The starting design is an antibody Fv that sits against the thiamine biosynthesis protein ThiS, with heavy-chain CDR-H2 running along a target strand, light-chain CDR-L3 reaching between that strand and a helix, and CDR-L1 lying near the target's C-terminal tail.

The target sequence: MKITFNGQVMECNAQSLQAFISATDAKEPYAVALNGQFVPRSQCQSTILSEGDSIELLSPIQGG

The starting design: VH: EVQLVQSGAEVKKPGASVKVSCKASGYTSTDLNIHWVRQAPGQGLEWIGGIEVEYGIRIYRRKFQGRVTMTADTSTSTVYMELSSLRSEDTAVYYCARLDDYSLHYWGQGTLVTVSS VL: DVQVTQSPSSLSASVGDRVTITCRSSQSHSLFGILSTFSWYLHKPGKAPQLLIYEASNRASGVPDRFSGSGSGTDFTLTISSLQPEDFATYYCMQYRDFTSTFGQGTKVEIK

Predicted structure:
């Protein structure tokens, strides 16, 4: 399926929001929004991704 | 030791497609993340796109969107890059490289693709 | 889109010289709080690129200690403390961000 992550269009076979976050290697703390709405971490496993979904992930930038 | 072995050189005409293979051996991880980089004559390195095999994540540099497709065959640990609607400026050496720790640690030997009339 | 500007484009140096190469990432107004790192590569004609520095300052396996990386944020530096004959090559920095990679335009280091 086709999704947008932090403004970048990509193809993705991950079915849940949690599976996608796992692929990012993001380190805590982070926040995630789906289609402009904050998603609590406890709901990420049960949140199903759909064609055209927009994901934003905010985490500390690690320089180096 | 991880090795990436690419398919051999190709000569193509404008408008054709090319499919380059990259076989990983000495497998060290279940999550394979392969990126493609090219260098045209007299030019610098240019990132084309990447495929993360576990979750099927495919992302392409915008200028290649619509012309490039990356696929994987997990049974043979092989990744493919197909570039269509070839032009003379697509003449380059094409490298596959494995991403580890956000950097390209292991590189294939390169595949020369020549596009000429 | 992220752009990475590398400086200088070329330089002439002698064996034993100290060489400094810099990279600067453009600041993206559409991104915030994302993971990004810089790495440095050596490239000689007819050979695959070779990783020198990853995560801004870590030397890759087998890389001599005359190579060092430093920097943070948007500005990064590769230093060769005493240039050797095998170091005449083209050097590239690369920024990795959110599954995408961007190379600098390269720095050709030539013998004087």
């Amino acid at each position: 399926m086709k999704i947008t992550f932090n403004g970048q269009v990509m193809e993705c076979n991950a079915q849940s929001l949690q599976a996608f976050i796992s692929a990012t290697d993001a380190k805590e703390p982070y926040a995630v929004a789906l289609n402009g709405q904050f998603v609590p971490r406890s709901q990420c496993q049960s949140t199903i991704l759909s064609e055209g979904d927009s994901i934003e992930l905010l985490s500390p930038i690690q320089g180096g | 030791e991880v090795q990436l072995v690419q398919s051999g050189a190709e000569v193509k005409k404008p408008g054709a497609s090319v499919k380059v293979s990259c076989k990983a051996s000495g497998y060290t991880s279940t999550d394979l993340n392969i990126h493609w980089v090219r260098q045209a004559p007299g030019q610098g390195l240019e990132w084309i796109g990447g495929i993360e095999v576990e979750y099927g994540i495919r992302i392409y540099r915008r200028k290649f969107q619509g012309r490039v497709t990356m696929t994987a065959d997990t049974s043979t640990s092989t990744v493919y890059m197909e570039l269509s609607s070839l032009r003379s400026e697509d003449t380059a050496v094409y490298y596959c490289a494995r991403l580890d720790d956000y950097s390209l640690h292991y590189w294939g030997q390169g595949t020369l693709v020549t596009v000429s009339s | 889109d992220v752009q990475v500007t590398q400086s200088p484009s070329s330089l002439s140096a002698s064996v034993g010289d100290r060489v400094t190469i810099t990279c600067r990432s453009s600041q993206s107004h559409s991104l915030f709080g994302i993971l990004s790192t810089f790495s440095w590569y050596l490239h000689k004609p007819g050979k695959a690129p070779q990783l020198l520095i990853y995560e801004a300052s870590n030397r890759a396996s087998g890389v001599p200690d005359r190579f060092s990386g430093s920097g943070s944020g948007t500005d990064f530096t590769l230093t060769i403390s005493s240039l050797q004959p095998e170091d005449f090559a083209t050097y590239y920095c690369m920024q990795y961000r959110d599954f995408t990679s961007t190379f600098g335009q390269g720095t050709k280091v030539e013998i004087k």

Numbering is sequential along each chain, and residues without a heavy-chain or light-chain label belong to the target. Heavy-chain Y55 and R58 make backbone hydrogen bonds to N13 and E11, while light-chain F99 rests in a largely nonpolar patch formed by F5, M10, F20, A23 and T24. All structures here are computed, and every effect on binding is a judgment drawn from those models, not a measurement.

What happens when heavy-chain G56H is combined with light-chain L31Y and D98F? This step is predicted to be very damaging. Light-chain D98 originally touches F5 and hydrogen-bonds to N6, a bond that phenylalanine's side chain cannot make. The mutant cannot be placed reliably, however, and no single mutation can be blamed.

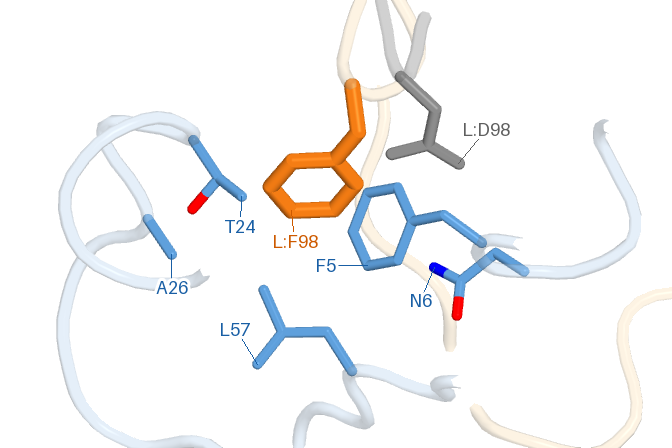
Light-chain D98F near target F5, N6 and L57, with the old side chain gray, the new one orange and target residues blue. In every panel, a dashed line is a polar contact in that particular model; some don't hold up in repeat predictions, and the text doesn't count them.

How do light-chain G33R, D98S and F99Q fare? They are expected to hurt badly, and no dependable arrangement emerges. Glutamine puts a polar amide where a ring covered the nonpolar patch, a plausible cost, though the other mutations also alter residues bonded to S59 and N6.

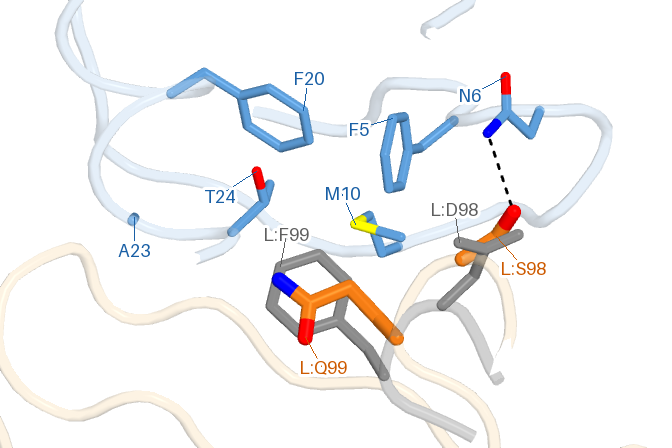
Light-chain F99Q and D98S with target F5, N6, M10 and F20.

What about light-chain L35F, T37L and Y54F? These are predicted to be tolerated, without gain, so they are not kept. The binder shifts, light-chain position 35 trades Q62 for I61, and light-chain E55 gains a salt bridge to K27. The contacts seem rearranged rather than improved.

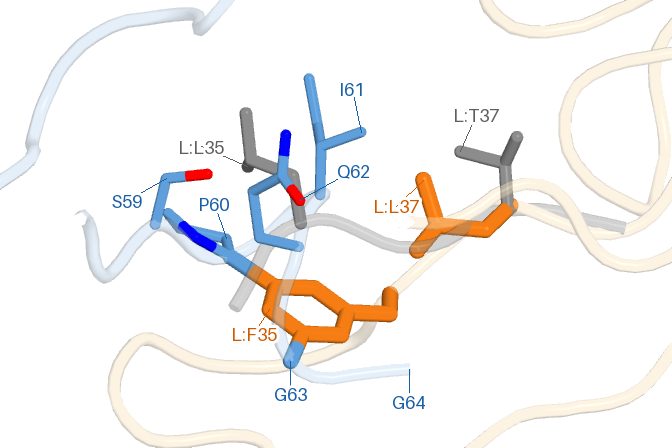
Light-chain L35F and T37L along target S59 to G64, with the old binder laid onto the new pose.

What follows from light-chain I34L and F99G? The pair is expected to hurt. Light-chain position 34 stays marginal, while the glycine only grazes M10 where phenylalanine spanned the whole patch. That lost packing probably outweighs a new salt bridge from light-chain E55 to K27.

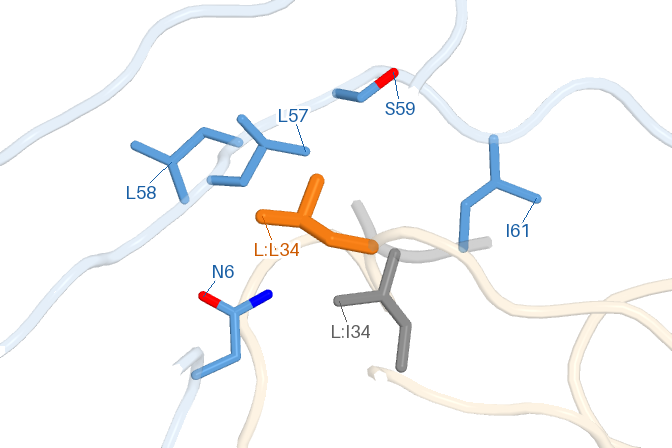
Light-chain I34L near target N6, L57 and S59.

Do light-chain I34H and D98N change the picture? The predicted effect is neutral, and the starting design remains the running best. Histidine settles against L57 and hydrogen-bonds to S59, while asparagine preserves the F5 contact and the N6 bond. Extra contacts need not mean a better design.

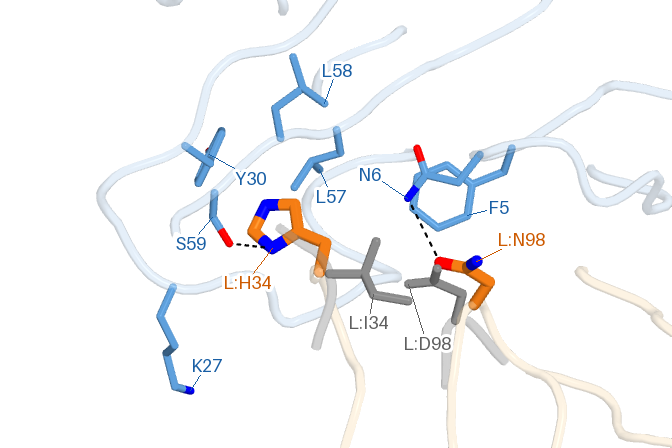
Light-chain I34H and D98N with target F5, N6, L57 and S59.

What comes of heavy-chain R58I with light-chain L31G? This step is predicted to be advantageous and becomes the running best. Isoleucine keeps arginine's backbone bond and packing with E11, and the glycine just brushes L58. A beta-branched residue may suit strand pairing, but the contacts change too little to explain the gain.

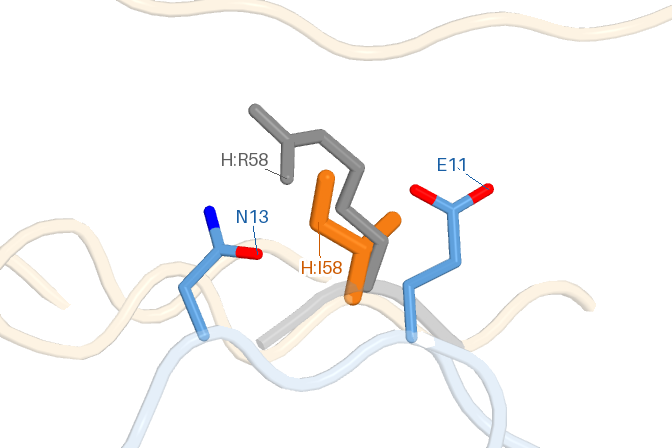
Heavy-chain R58I beside target E11 and N13.

How does this design respond to heavy-chain Y102H with light-chain S36T and D98G? The combination is expected to hurt. The CDR-H3 tyrosine hydrogen-bonds to the backbone of T24 and D25, which histidine here hardly reaches, and glycine gives up the N6 bond. Either loss could matter, whereas light-chain position 36 merely skims Q62 in both designs.

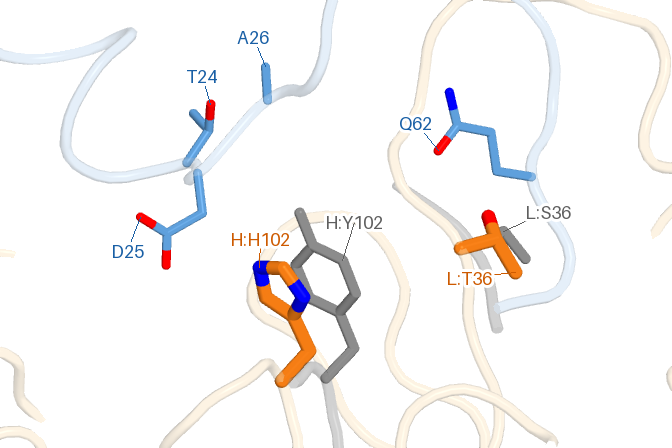
Heavy-chain Y102H and light-chain S36T with target T24, D25 and Q62.

Where do heavy-chain Y55V and light-chain F99D lead? They are predicted to be severely damaging, leaving the binder's placement uncertain. Valine is much smaller than the tyrosine that lies against A14, A19 and A23, and aspartate would bring a charge into the nonpolar patch. Both are plausible costs.

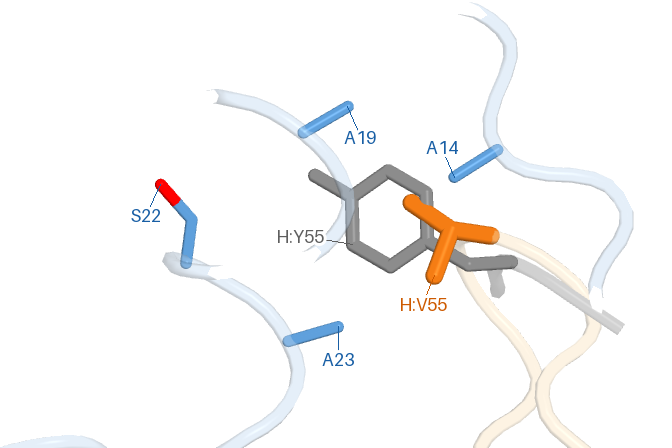
Heavy-chain Y55V near target A14, A19 and A23.

And if heavy-chain Y102H comes with light-chain I34V and L35V? This set is expected to help, and all three mutations are carried forward. In a shifted pose, histidine hydrogen-bonds to D25, light-chain position 35 moves from T24 to D25 and A26, and heavy-chain G56 gains a backbone bond to N13. These gains may outweigh lost packing, including that of CDR-L1 on L57 and L58. The same histidine thus makes different contacts in different company.

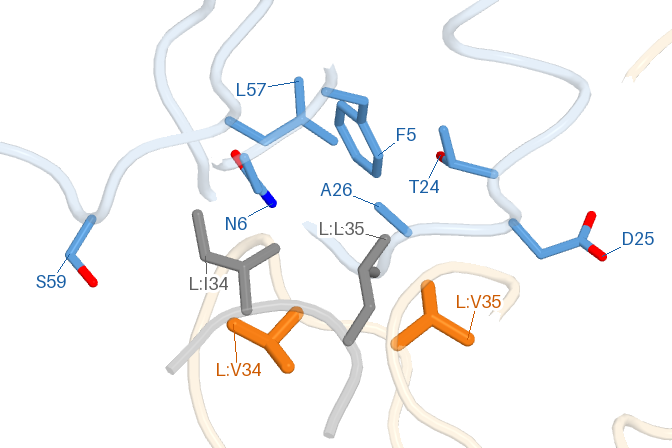
Light-chain I34V and L35V with target T24, D25, A26 and L57.

What do heavy-chain S29F and light-chain T37S and D98N bring? Together they are predicted to be damaging. The first two positions stay clear of the target. Asparagine still touches F5 but this time loses the N6 bond, and the heavy-chain bonds from G56 to N13 and H102 to D25 also disappear, which may explain the decline.

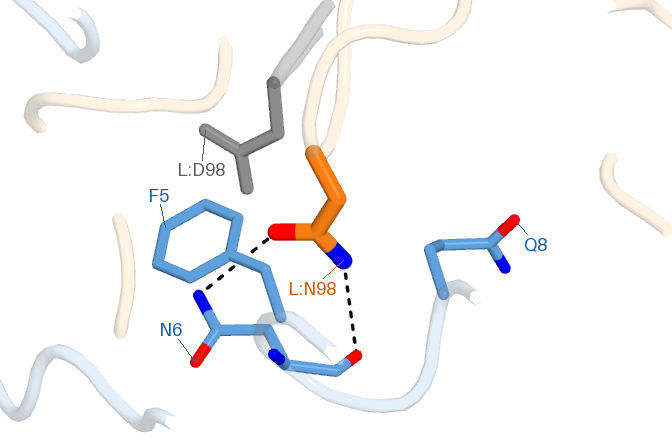
Light-chain D98N near target F5, N6 and Q8.

How do heavy-chain I57V and I58Y turn out? They are expected to hurt greatly. Tyrosine preserves the E11 contacts, but the shorter valine reaches only F20, no longer C12, and heavy-chain Y55 loses its backbone bond to N13. The fit of CDR-H2 along the strand appears sensitive to side-chain size.

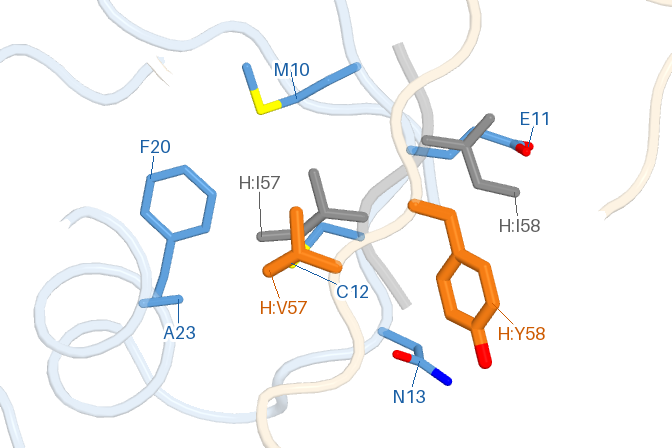
Heavy-chain I57V and I58Y with target E11, C12 and F20.

What about heavy-chain Y55F, I57W and I58D? The prediction is strongly damaging, with no trustworthy pose. Tryptophan may crowd the space by C12 and F20, and aspartate would sit beside the like-charged E11, though neither idea can be checked against contacts.

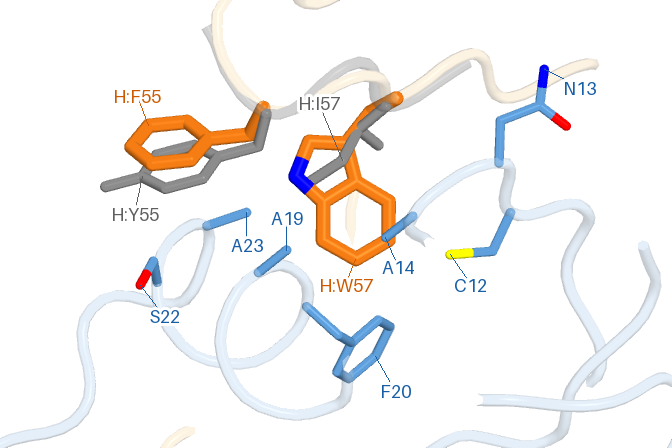
Heavy-chain I57W and Y55F near target C12, A19 and F20, with the old binder laid onto the new pose.

What results from heavy-chain Y55K and I59M with light-chain G33R? This step is expected to hurt badly. As the binder shifts, lysine forms a salt bridge with D25 but lacks tyrosine's backbone bonds to N13 and A14. Methionine keeps the Q8 and M10 contacts, and light-chain position 33 switches its backbone bond from K27 to S59. The new salt bridge apparently cannot compensate.

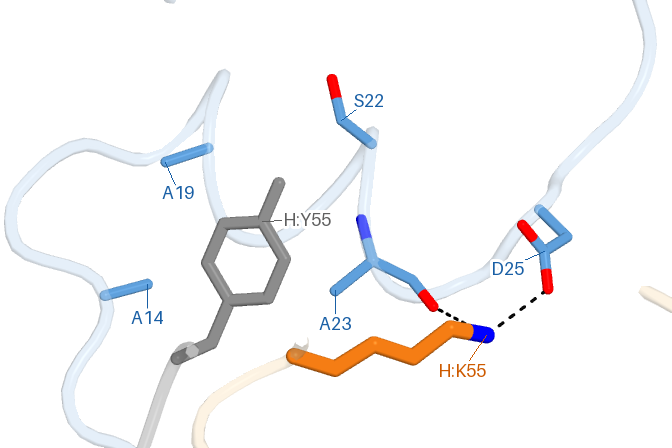
Heavy-chain Y55K with target A14, A23 and D25.

How do light-chain T37S and D98N behave as a pair? They are predicted to be very damaging. Serine makes no lasting contact, asparagine again loses N6, and heavy-chain H102 loses its bond to D25. New CDR-L1 hydrogen bonds to G64 and N6 seem poor substitutes.

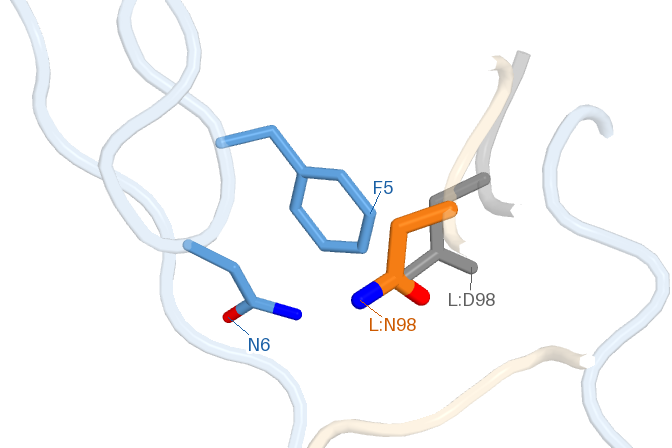
Light-chain D98N beside target F5 and N6.

What if heavy-chain I58R accompanies light-chain G33R? Expect this to hurt considerably. The restored heavy-chain arginine keeps the E11 contacts, while the light-chain arginine lies against L58 and bonds to S59 instead of K27. The binder moves and heavy-chain G56 loses N13, so repositioning CDR-L1 may carry a distant cost.

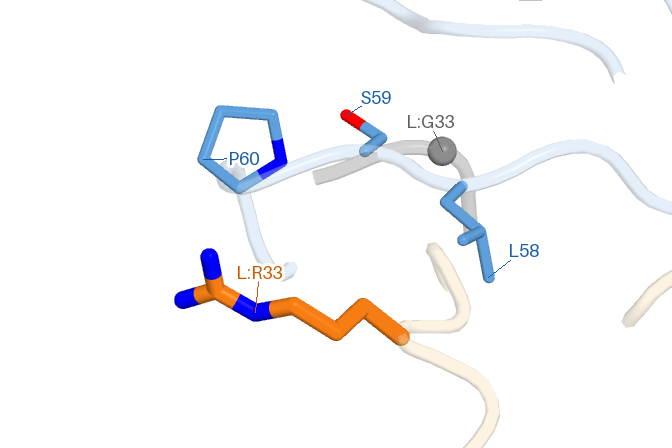
Light-chain G33R near target L58, S59 and P60, with the old binder laid onto the new pose.

How do heavy-chain Y55F and G56A fare with light-chain F99I? The trio is predicted to be highly damaging. In an altered pose, phenylalanine loses the backbone bond to A14 and alanine the one to N13. Isoleucine covers only M10 and T24, suggesting that being nonpolar is not enough to fill this patch.

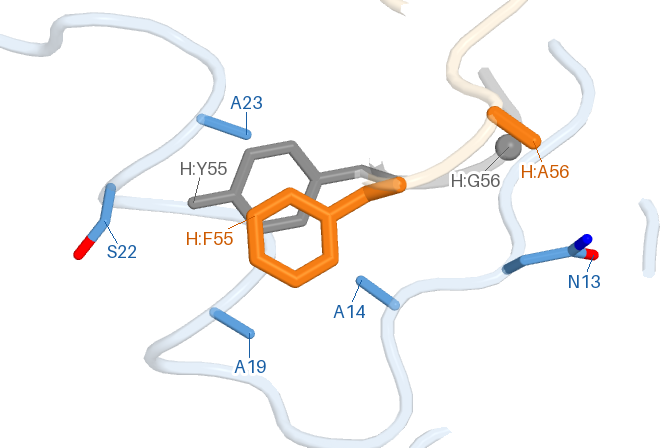
Heavy-chain Y55F and G56A with target N13, A14, A19 and A23.

What is the effect of light-chain R97Y and S101A? Both together are predicted to be tolerated, leaving the running best unchanged. Neither original CDR-L3 residue holds the target, and the tyrosine only grazes N6. Heavy-chain G56 loses its N13 bond without evident cost, so that bond alone seems dispensable.

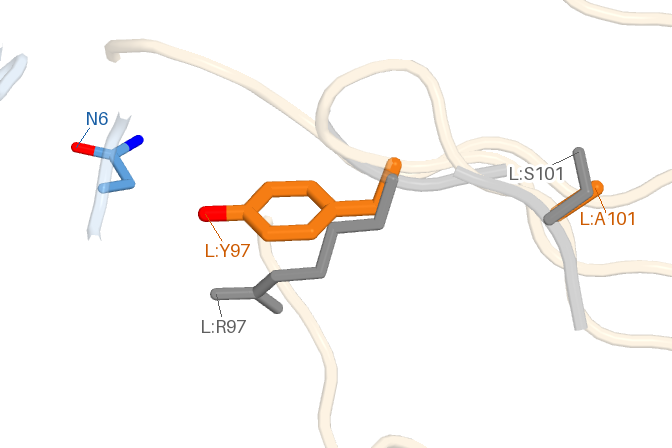
Light-chain R97Y and S101A near target N6.

What comes of heavy-chain E52K with light-chain S36T and T37S? This step is predicted to be advantageous and becomes the running best. Lysine reaches A23 where glutamate had no stable contact, and replacing a negative charge may suit the nearby D25, though no salt bridge appears. The light-chain positions remain off the target but could shape their loop, so the credit cannot be assigned.

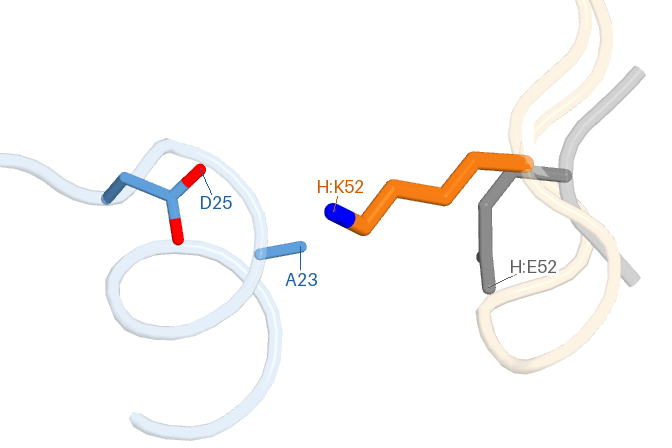
Heavy-chain E52K near target A23 and D25.

That design is the best overall and is predicted to be far better than the start. It carries heavy-chain E52K, R58I and Y102H and light-chain L31G, I34V, L35V, S36T and T37S.

Its sequence: VH: EVQLVQSGAEVKKPGASVKVSCKASGYTSTDLNIHWVRQAPGQGLEWIGGIKVEYGIIIYRRKFQGRVTMTADTSTSTVYMELSSLRSEDTAVYYCARLDDHSLHYWGQGTLVTVSS VL: DVQVTQSPSSLSASVGDRVTITCRSSQSHSGFGVVTSFSWYLHKPGKAPQLLIYEASNRASGVPDRFSGSGSGTDFTLTISSLQPEDFATYYCMQYRDFTSTFGQGTKVEIK

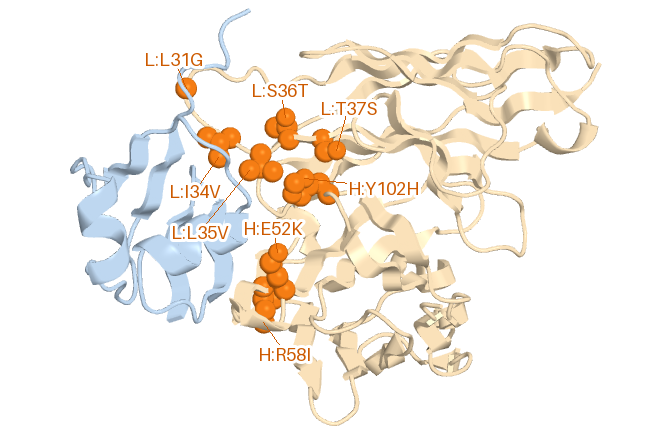
The whole final complex, with the target pale blue, the binder pale orange and side chains that differ from the start as orange spheres.

The predictions favor a binder that pairs its CDR-H2 backbone with target E11 to A14 and fills the neighboring nonpolar patch. On the heavy chain, that means tyrosine at 55, glycine at 56 and isoleucines at 57 to 59, supported by lysine at 52 against A23 and a hydrogen-bonding residue at 102 facing D25. On the light chain, they favor phenylalanine at 99, an aspartate at 98 that keeps its bond to N6, and small nonpolar residues at 34 and 35 near A26.

They disfavor designs with a smaller or polar residue at light-chain 99, arginine at light-chain 33, a lost bond from light-chain 98 to N6, or substitutions at heavy-chain 55 to 57. Because the mutations always come in groups, each of these preferences is an inference from combinations.